The target is bleomycin resistance protein from Achromobacter.

Target sequence: MNFQITVSSIEPLLDALSEAGWPLYLAPEEKWYRSNAVELGVRQFLVQDPDGYLVRFSAKVGERKCWAAVVDK

Starting antibody Fv, with each chain numbered sequentially: VH: EVQLVESGGGLVQPGGSLRLSCAASGFSVLAYLIHWVRQAPGKGLEWVARIVEIFGRINYADSVKGRFTISADTSKNTAYLQMNSLRAEDTAVYYCARGLSRSTGNVFAYWGQGTLVTVSS VL: DIQMTQSPSSLSASVGDRVTITCRASQDISNYLAWYQQKPGKAPKLLIYSADTLQSGVPSRFSGSGSGTDFTLTISSLQPEDFATYYCQQDYSFPLTFGQGTKVEIK

Modelled complex:
Amino acid sequence: MNFQITVSSIEPLLDALSEAGWPLYLAPEEKWYRSNAVELGVRQFLVQDPDGYLVRFSAKVGERKCWAAVVDK
Amino acid sequence: EVQLVESGGGLVQPGGSLRLSCAASGFSVLAYLIHWVRQAPGKGLEWVARIVEIFGRINYADSVKGRFTISADTSKNTAYLQMNSLRAEDTAVYYCARGLSRSTGNVFAYWGQGTLVTVSS
Amino acid sequence: DIQMTQSPSSLSASVGDRVTITCRASQDISNYLAWYQQKPGKAPKLLIYSADTLQSGVPSRFSGSGSGTDFTLTISSLQPEDFATYYCQQDYSFPLTFGQGTKVEIK
């Protein structure tokens, strides 16, 4: 079971989790997702909450043109 | 060092409201499990609520659901218990407690000294 | 809800006595059991967690044992500062629940 929480920045959360000893399920990564004519960039990581739910934290890092979509227009 | 200091207790009439504060020091309330535990005069311990602020995870005892709200303000490093629709049976010393560690977060290693709430006509 | 039942409710003992307090869970809770000591007017103090693991700073005369439904707190040689009320608590499932307490008094 996955939950997603959108935040303004993941770094303060990573610092707090590290201080409190939370291991990450998936280390921080940057991913780009296609959305119409653009790609949306996020920094994200996964961690299990105290009840075993898998939680994704993500923060928007940018937007860029999707070359395939631009060409077809 | 880890410290928890409760405040906000007092005398209140049935149906009234009161907000308790738990000021934390020596750790951030953001990623630790914070609990409220209460003890009626001459009685045993009763768990009331838990919050893990970073995950937005909150749990309540059935006896307080819908009436009490646990919250945290990370900028003040403080947890709160908003108590509404108070009843005589809510009369107790209210303790704020922190879990021992991530994996034993529901075992209370650190406690404040408590704040007394008296609900009486 | 998991009901926790302590026995005895109270006891009288002398300094130097071996004291045993039991706690029974209404269902199997594996080793998810903690013990606390509370003195009048004070907050509880964690003694034992995970049934048998001694909390840092707690004297070695305190020990815990058991798993499943039956658990025991033992004080091997009672000291003057050990006269208090003792509580067990399960952390297996919500709601978190405590035993009713065992008061240890001076004989």

All structures and outcomes here are computed predictions, and none has been confirmed by experiment.

## Trial 1: heavy 55

What does heavy p.Phe55Leu do in CDR-H2? It ranks far lower than the starting design, which remains the parent sequence. Phenylalanine lies against target Trp22, Val47, Asp49, Pro50, Val55 and Phe57, whereas leucine yields no reliable complex. The smaller side chain probably underfills this largely hydrophobic pocket.

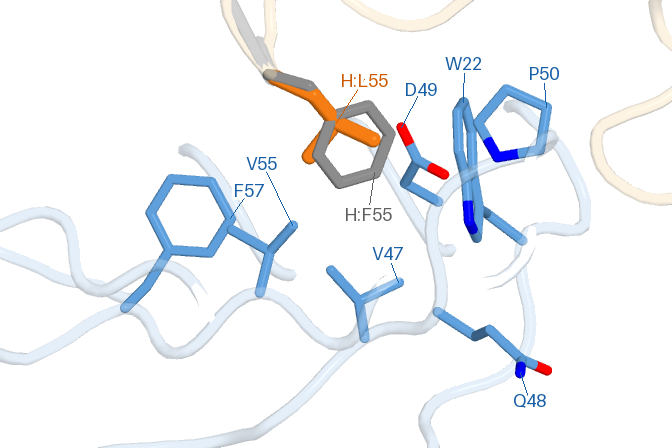
Heavy p.Phe55Leu, old side chain gray and new orange, with target residues including Trp22, Val47 and Phe57 in blue. In every panel, a dashed line is a polar contact in that particular model; the discussion ignores those that don't recur across predictions.

## Trial 2: heavy 102

How does heavy p.Arg102Leu fare in CDR-H3? The substitution is expected to hurt and is dropped. Arginine touches target Trp22 and Pro23, but leucine reaches only Trp22. Heavy Ala31 and Tyr32 also lose their hydrogen bonds to the target, suggesting that the effect spreads to CDR-H1.

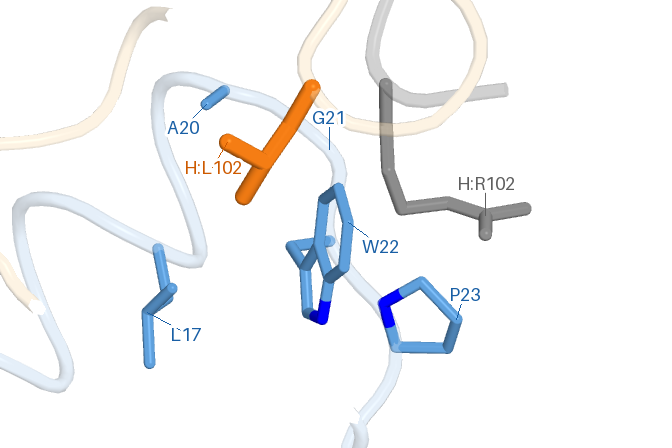
Heavy p.Arg102Leu near target Trp22 and Pro23.

## Trial 3: heavy 55 and 59

What happens with heavy p.Phe55Leu/p.Asn59Tyr, both in CDR-H2? The pair ranks far lower. Heavy Asn59 has no stable target contact to lose, and the variant cannot be placed with confidence. Leucine alone already has this effect, so the tyrosine's contribution is unknown.

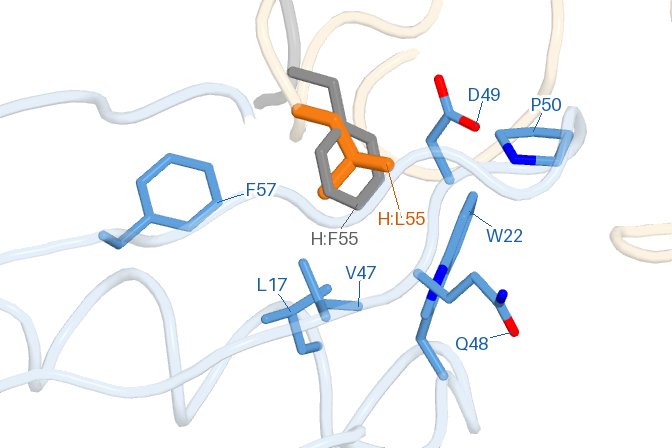
Heavy p.Phe55Leu with target Leu17, Trp22 and Pro50.

## Trial 4: heavy 55

Does heavy p.Phe55Trp help or hurt? It is expected to hurt greatly. Phenylalanine's pocket contacts give way to an uncertain arrangement. Tryptophan's larger ring system may not fit, which suggests that shape matters as well as aromatic character.

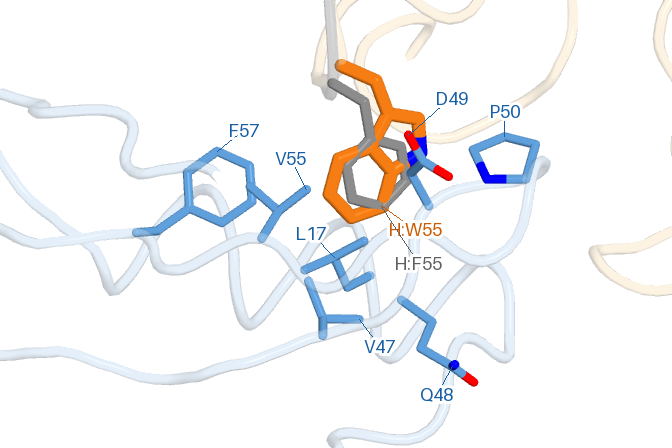
Heavy p.Phe55Trp among target Val47, Val55 and Phe57.

## Trial 5: heavy 28 and 31

Where does heavy p.Ser28Tyr/p.Ala31Gln, in CDR-H1, rank? Far lower than the parent sequence. Serine only grazes target Glu19, while alanine nestles against target Ala16 and Leu17 and hydrogen-bonds through its backbone to Trp22. With both enlarged, no dependable complex emerges. Crowding against the target helix is plausible, but neither substitution is isolated.

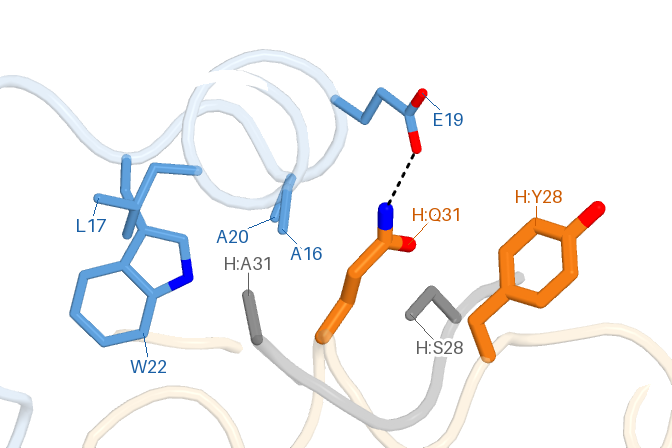
Heavy p.Ser28Tyr/p.Ala31Gln beside target Ala16, Leu17 and Glu19.

## Trial 6: heavy 57

What follows from heavy p.Arg57Lys in CDR-H2? The design ranks higher and becomes the parent sequence. Lysine keeps arginine's salt bridges to target Asp49 and Asp51 and still rests on Asp51, but gives up packing against Asp49 and Tyr53. Positive charge suits this acidic patch, though the contacts do not explain lysine's advantage.

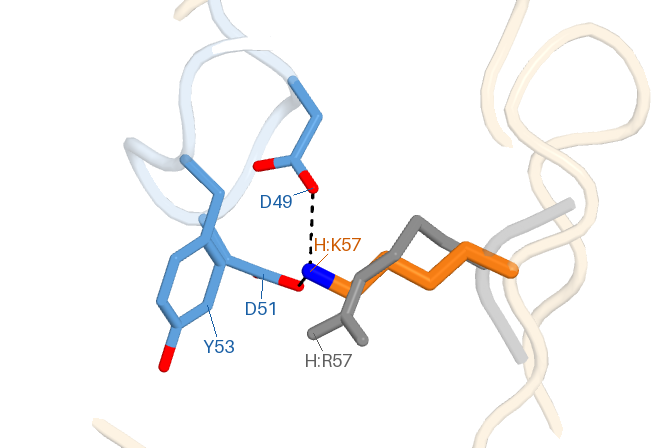
Heavy p.Arg57Lys with target Asp49, Asp51 and Tyr53.

## Trial 7: heavy 55 and 102

How does heavy p.Phe55Leu/p.Arg102Asn compare? It ranks lower and is not kept. Leucine retains target Trp22, Asp49 and Val55 but misses Val47, Pro50 and Phe57, consistent with an underfilled pocket. Asparagine touches target Trp22 and Pro50, loses Pro23, and forms a backbone-to-backbone hydrogen bond with Ala20. Other contacts shift too, so each substitution's share is unclear.

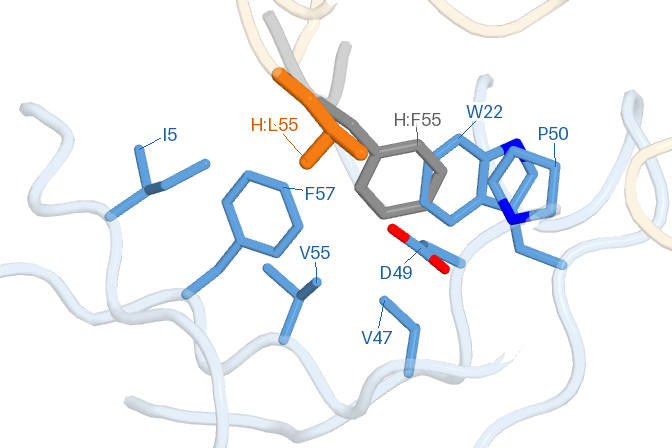
Heavy p.Phe55Leu near target Trp22, Asp49 and Val55.

## Trial 8: heavy 28

What is the effect of heavy p.Ser28Thr? The ranking is about level, and the parent sequence stays. Serine has no lasting contact in this background, while threonine, with its extra methyl group, meets target Ala16. Elsewhere, heavy Lys57 stops packing against target Asp51.

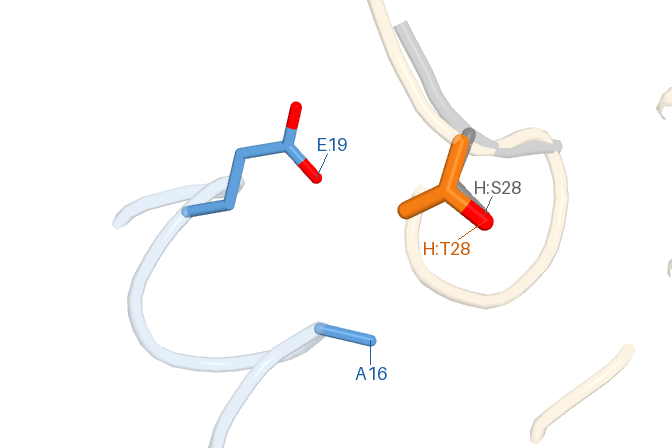
Heavy p.Ser28Thr beside target Ala16 and Glu19.

## Trial 9: heavy 31

How does heavy p.Ala31Tyr turn out? It is expected to hurt severely. Alanine fits against target Ala16 and Leu17, but tyrosine leaves the antibody's placement unresolved. Space beside this helix appears tight, a reading that also fits the glutamine in trial 5.

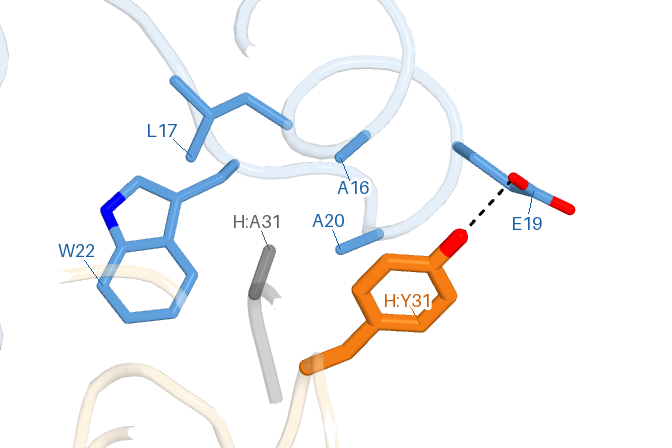
Heavy p.Ala31Tyr with target Ala16, Leu17 and Trp22.

## Trial 10: heavy 29

What about heavy p.Val29Leu in CDR-H1? It ranks about the same and is not carried forward. Neither side chain makes a consistent target contact, which probably explains the indifference. Heavy Lys57 again loses its packing against target Asp51, apparently at little cost.

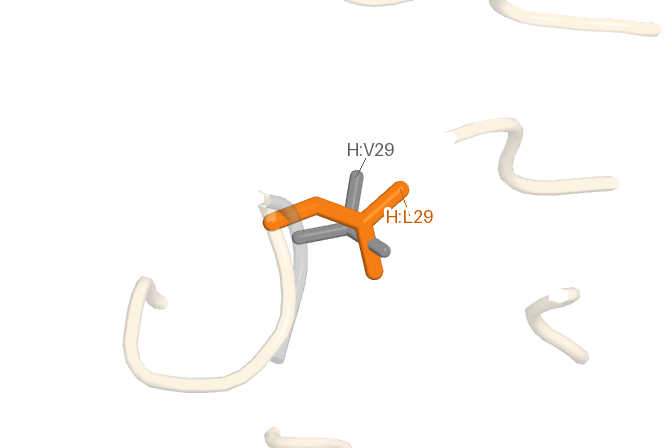
Heavy p.Val29Leu, with no target residue near enough to draw.

## Trial 11: heavy 28 and 32

What does heavy p.Ser28Thr/p.Tyr32Lys do in CDR-H1? The pair is expected to help, and both substitutions enter the parent sequence. Threonine adds a hydrogen bond to target Glu19. Lysine keeps tyrosine's contact with target Ala20 but not its hydrogen bond to the Glu19 backbone. Heavy Leu33 gains packing against target Trp22, while heavy Ala31 loses its bond to that residue and heavy Ile54 leaves target Phe57.

Threonine alone makes little difference in trial 8, so the gain seems to need lysine, alone or in combination. Its positive charge may suit the nearby glutamate.

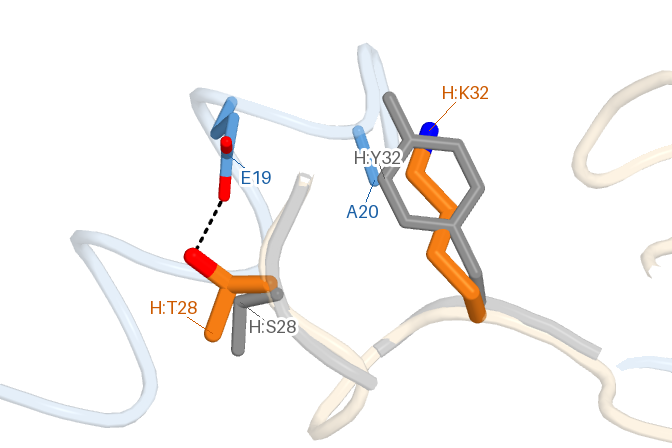
Heavy p.Ser28Thr/p.Tyr32Lys near target Glu19 and Ala20.

## Trial 12: heavy 55 and light 94

How does heavy p.Phe55Tyr/light p.Phe94Pro fare? It ranks far lower, with no trustworthy complex. Heavy Phe55 occupies the pocket, whereas light Phe94, in CDR-L3, merely brushes target Asp51. Tyrosine adds a polar group and proline might reshape its loop, but this trial cannot separate the two.

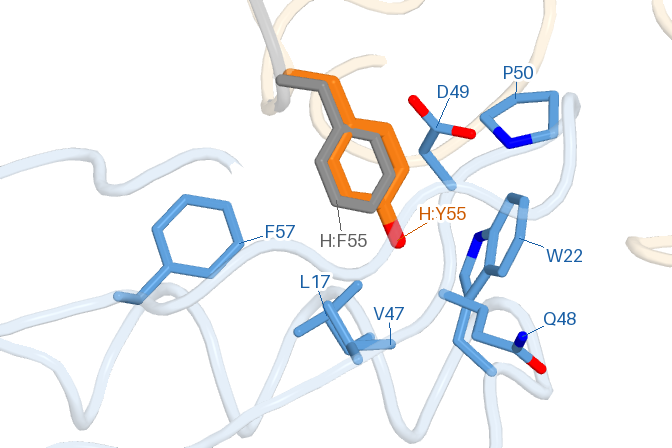
Heavy p.Phe55Tyr with target Trp22, Val47 and Phe57.

## Trial 13: heavy 55

And heavy p.Phe55Tyr alone? It ranks lower, so phenylalanine stays. Tyrosine touches the same target residues, while contacts elsewhere are both gained and lost. These changes offer no clear explanation, although burying a hydroxyl among hydrophobic groups may be costly. The steeper fall in trial 12 suggests that light Pro94 adds harm there.

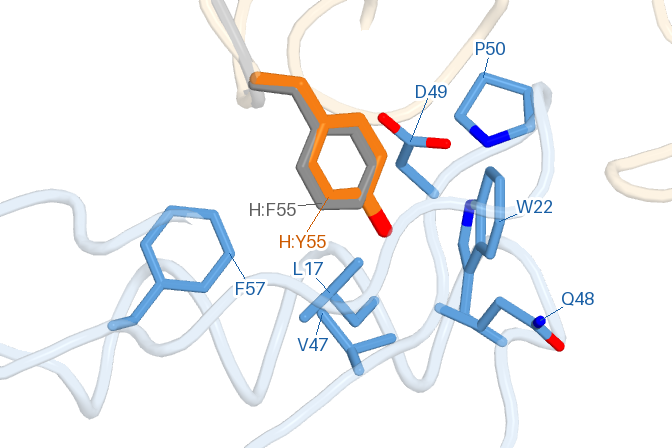
Heavy p.Phe55Tyr among target Trp22, Asp49 and Pro50.

## Trial 14: heavy 102

Does heavy p.Arg102Tyr help or hurt? It is expected to help and joins the parent sequence. Like arginine, tyrosine lies against target Trp22 and Pro23, and its flat ring may match their rings better. The gain could also arise at target Glu19, where heavy Lys32 now forms a salt bridge and heavy Thr28 adds packing and a backbone hydrogen bond.

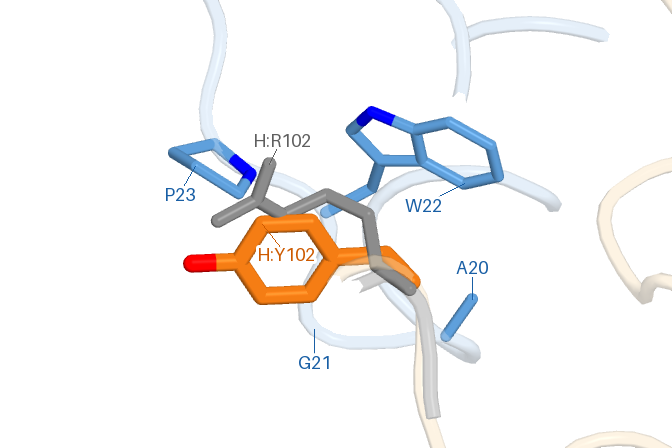
Heavy p.Arg102Tyr beside target Gly21, Trp22 and Pro23.

## Trial 15: heavy 52

What comes of heavy p.Val52Phe in CDR-H2? The variant ranks far lower and is set aside. Valine sits against target Pro50, but phenylalanine gives no convincing arrangement, probably because its ring needs more room than is available.

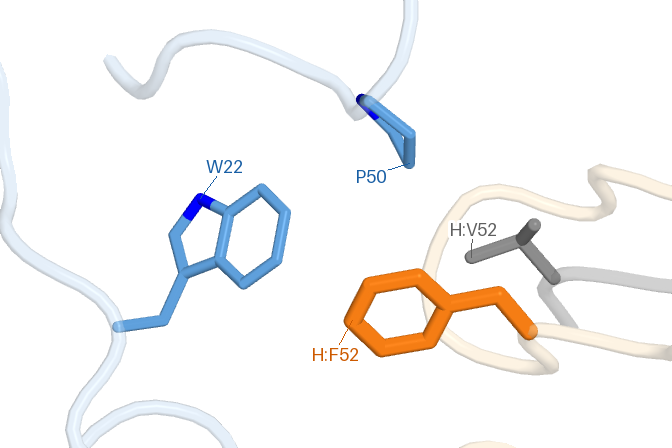
Heavy p.Val52Phe near target Trp22 and Pro50.

## What the predictions favor

The best design carries heavy p.Ser28Thr/p.Tyr32Lys/p.Arg57Lys/p.Arg102Tyr. It ranks far higher than the start, and its interface is predicted with confidence.

Final sequence: VH: EVQLVESGGGLVQPGGSLRLSCAASGFTVLAKLIHWVRQAPGKGLEWVARIVEIFGKINYADSVKGRFTISADTSKNTAYLQMNSLRAEDTAVYYCARGLSYSTGNVFAYWGQGTLVTVSS VL: DIQMTQSPSSLSASVGDRVTITCRASQDISNYLAWYQQKPGKAPKLLIYSADTLQSGVPSRFSGSGSGTDFTLTISSLQPEDFATYYCQQDYSFPLTFGQGTKVEIK

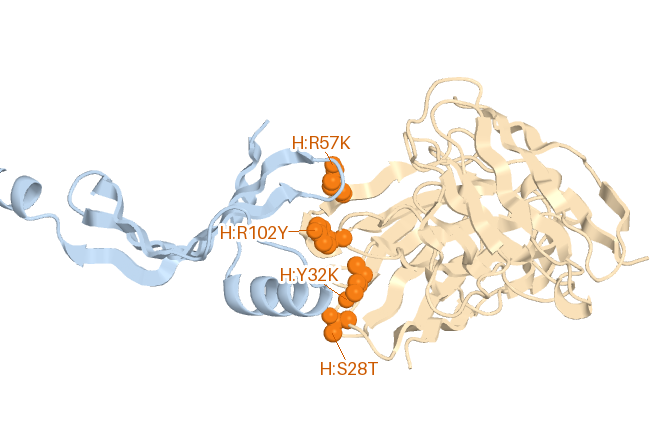
The whole final complex, target pale blue and binder pale orange, with side chains that differ from the start as orange spheres.

The predictions favor an interface carried by the heavy chain, with Phe55 in the pocket formed by target Trp22, Val47, Asp49, Pro50, Val55 and Phe57. Around it, compact heavy Ala31 and Val52 and hydrophobic Leu30, Leu33 and Ile54 cover the target's helix and neighboring loops.

The target's acidic residues call for positive or hydrogen-bonding partners. Lysine is preferred to arginine at heavy 57 for target Asp49 and Asp51, with heavy Arg50 also pairing with Asp51. Heavy Thr28 and Lys32 together engage target Glu19. At heavy 102, tyrosine is the best option tried against target Trp22 and Pro23.

The predictions argue against leucine, tryptophan or tyrosine at heavy 55, leucine at heavy 102, and bulky rings at heavy 31 or 52.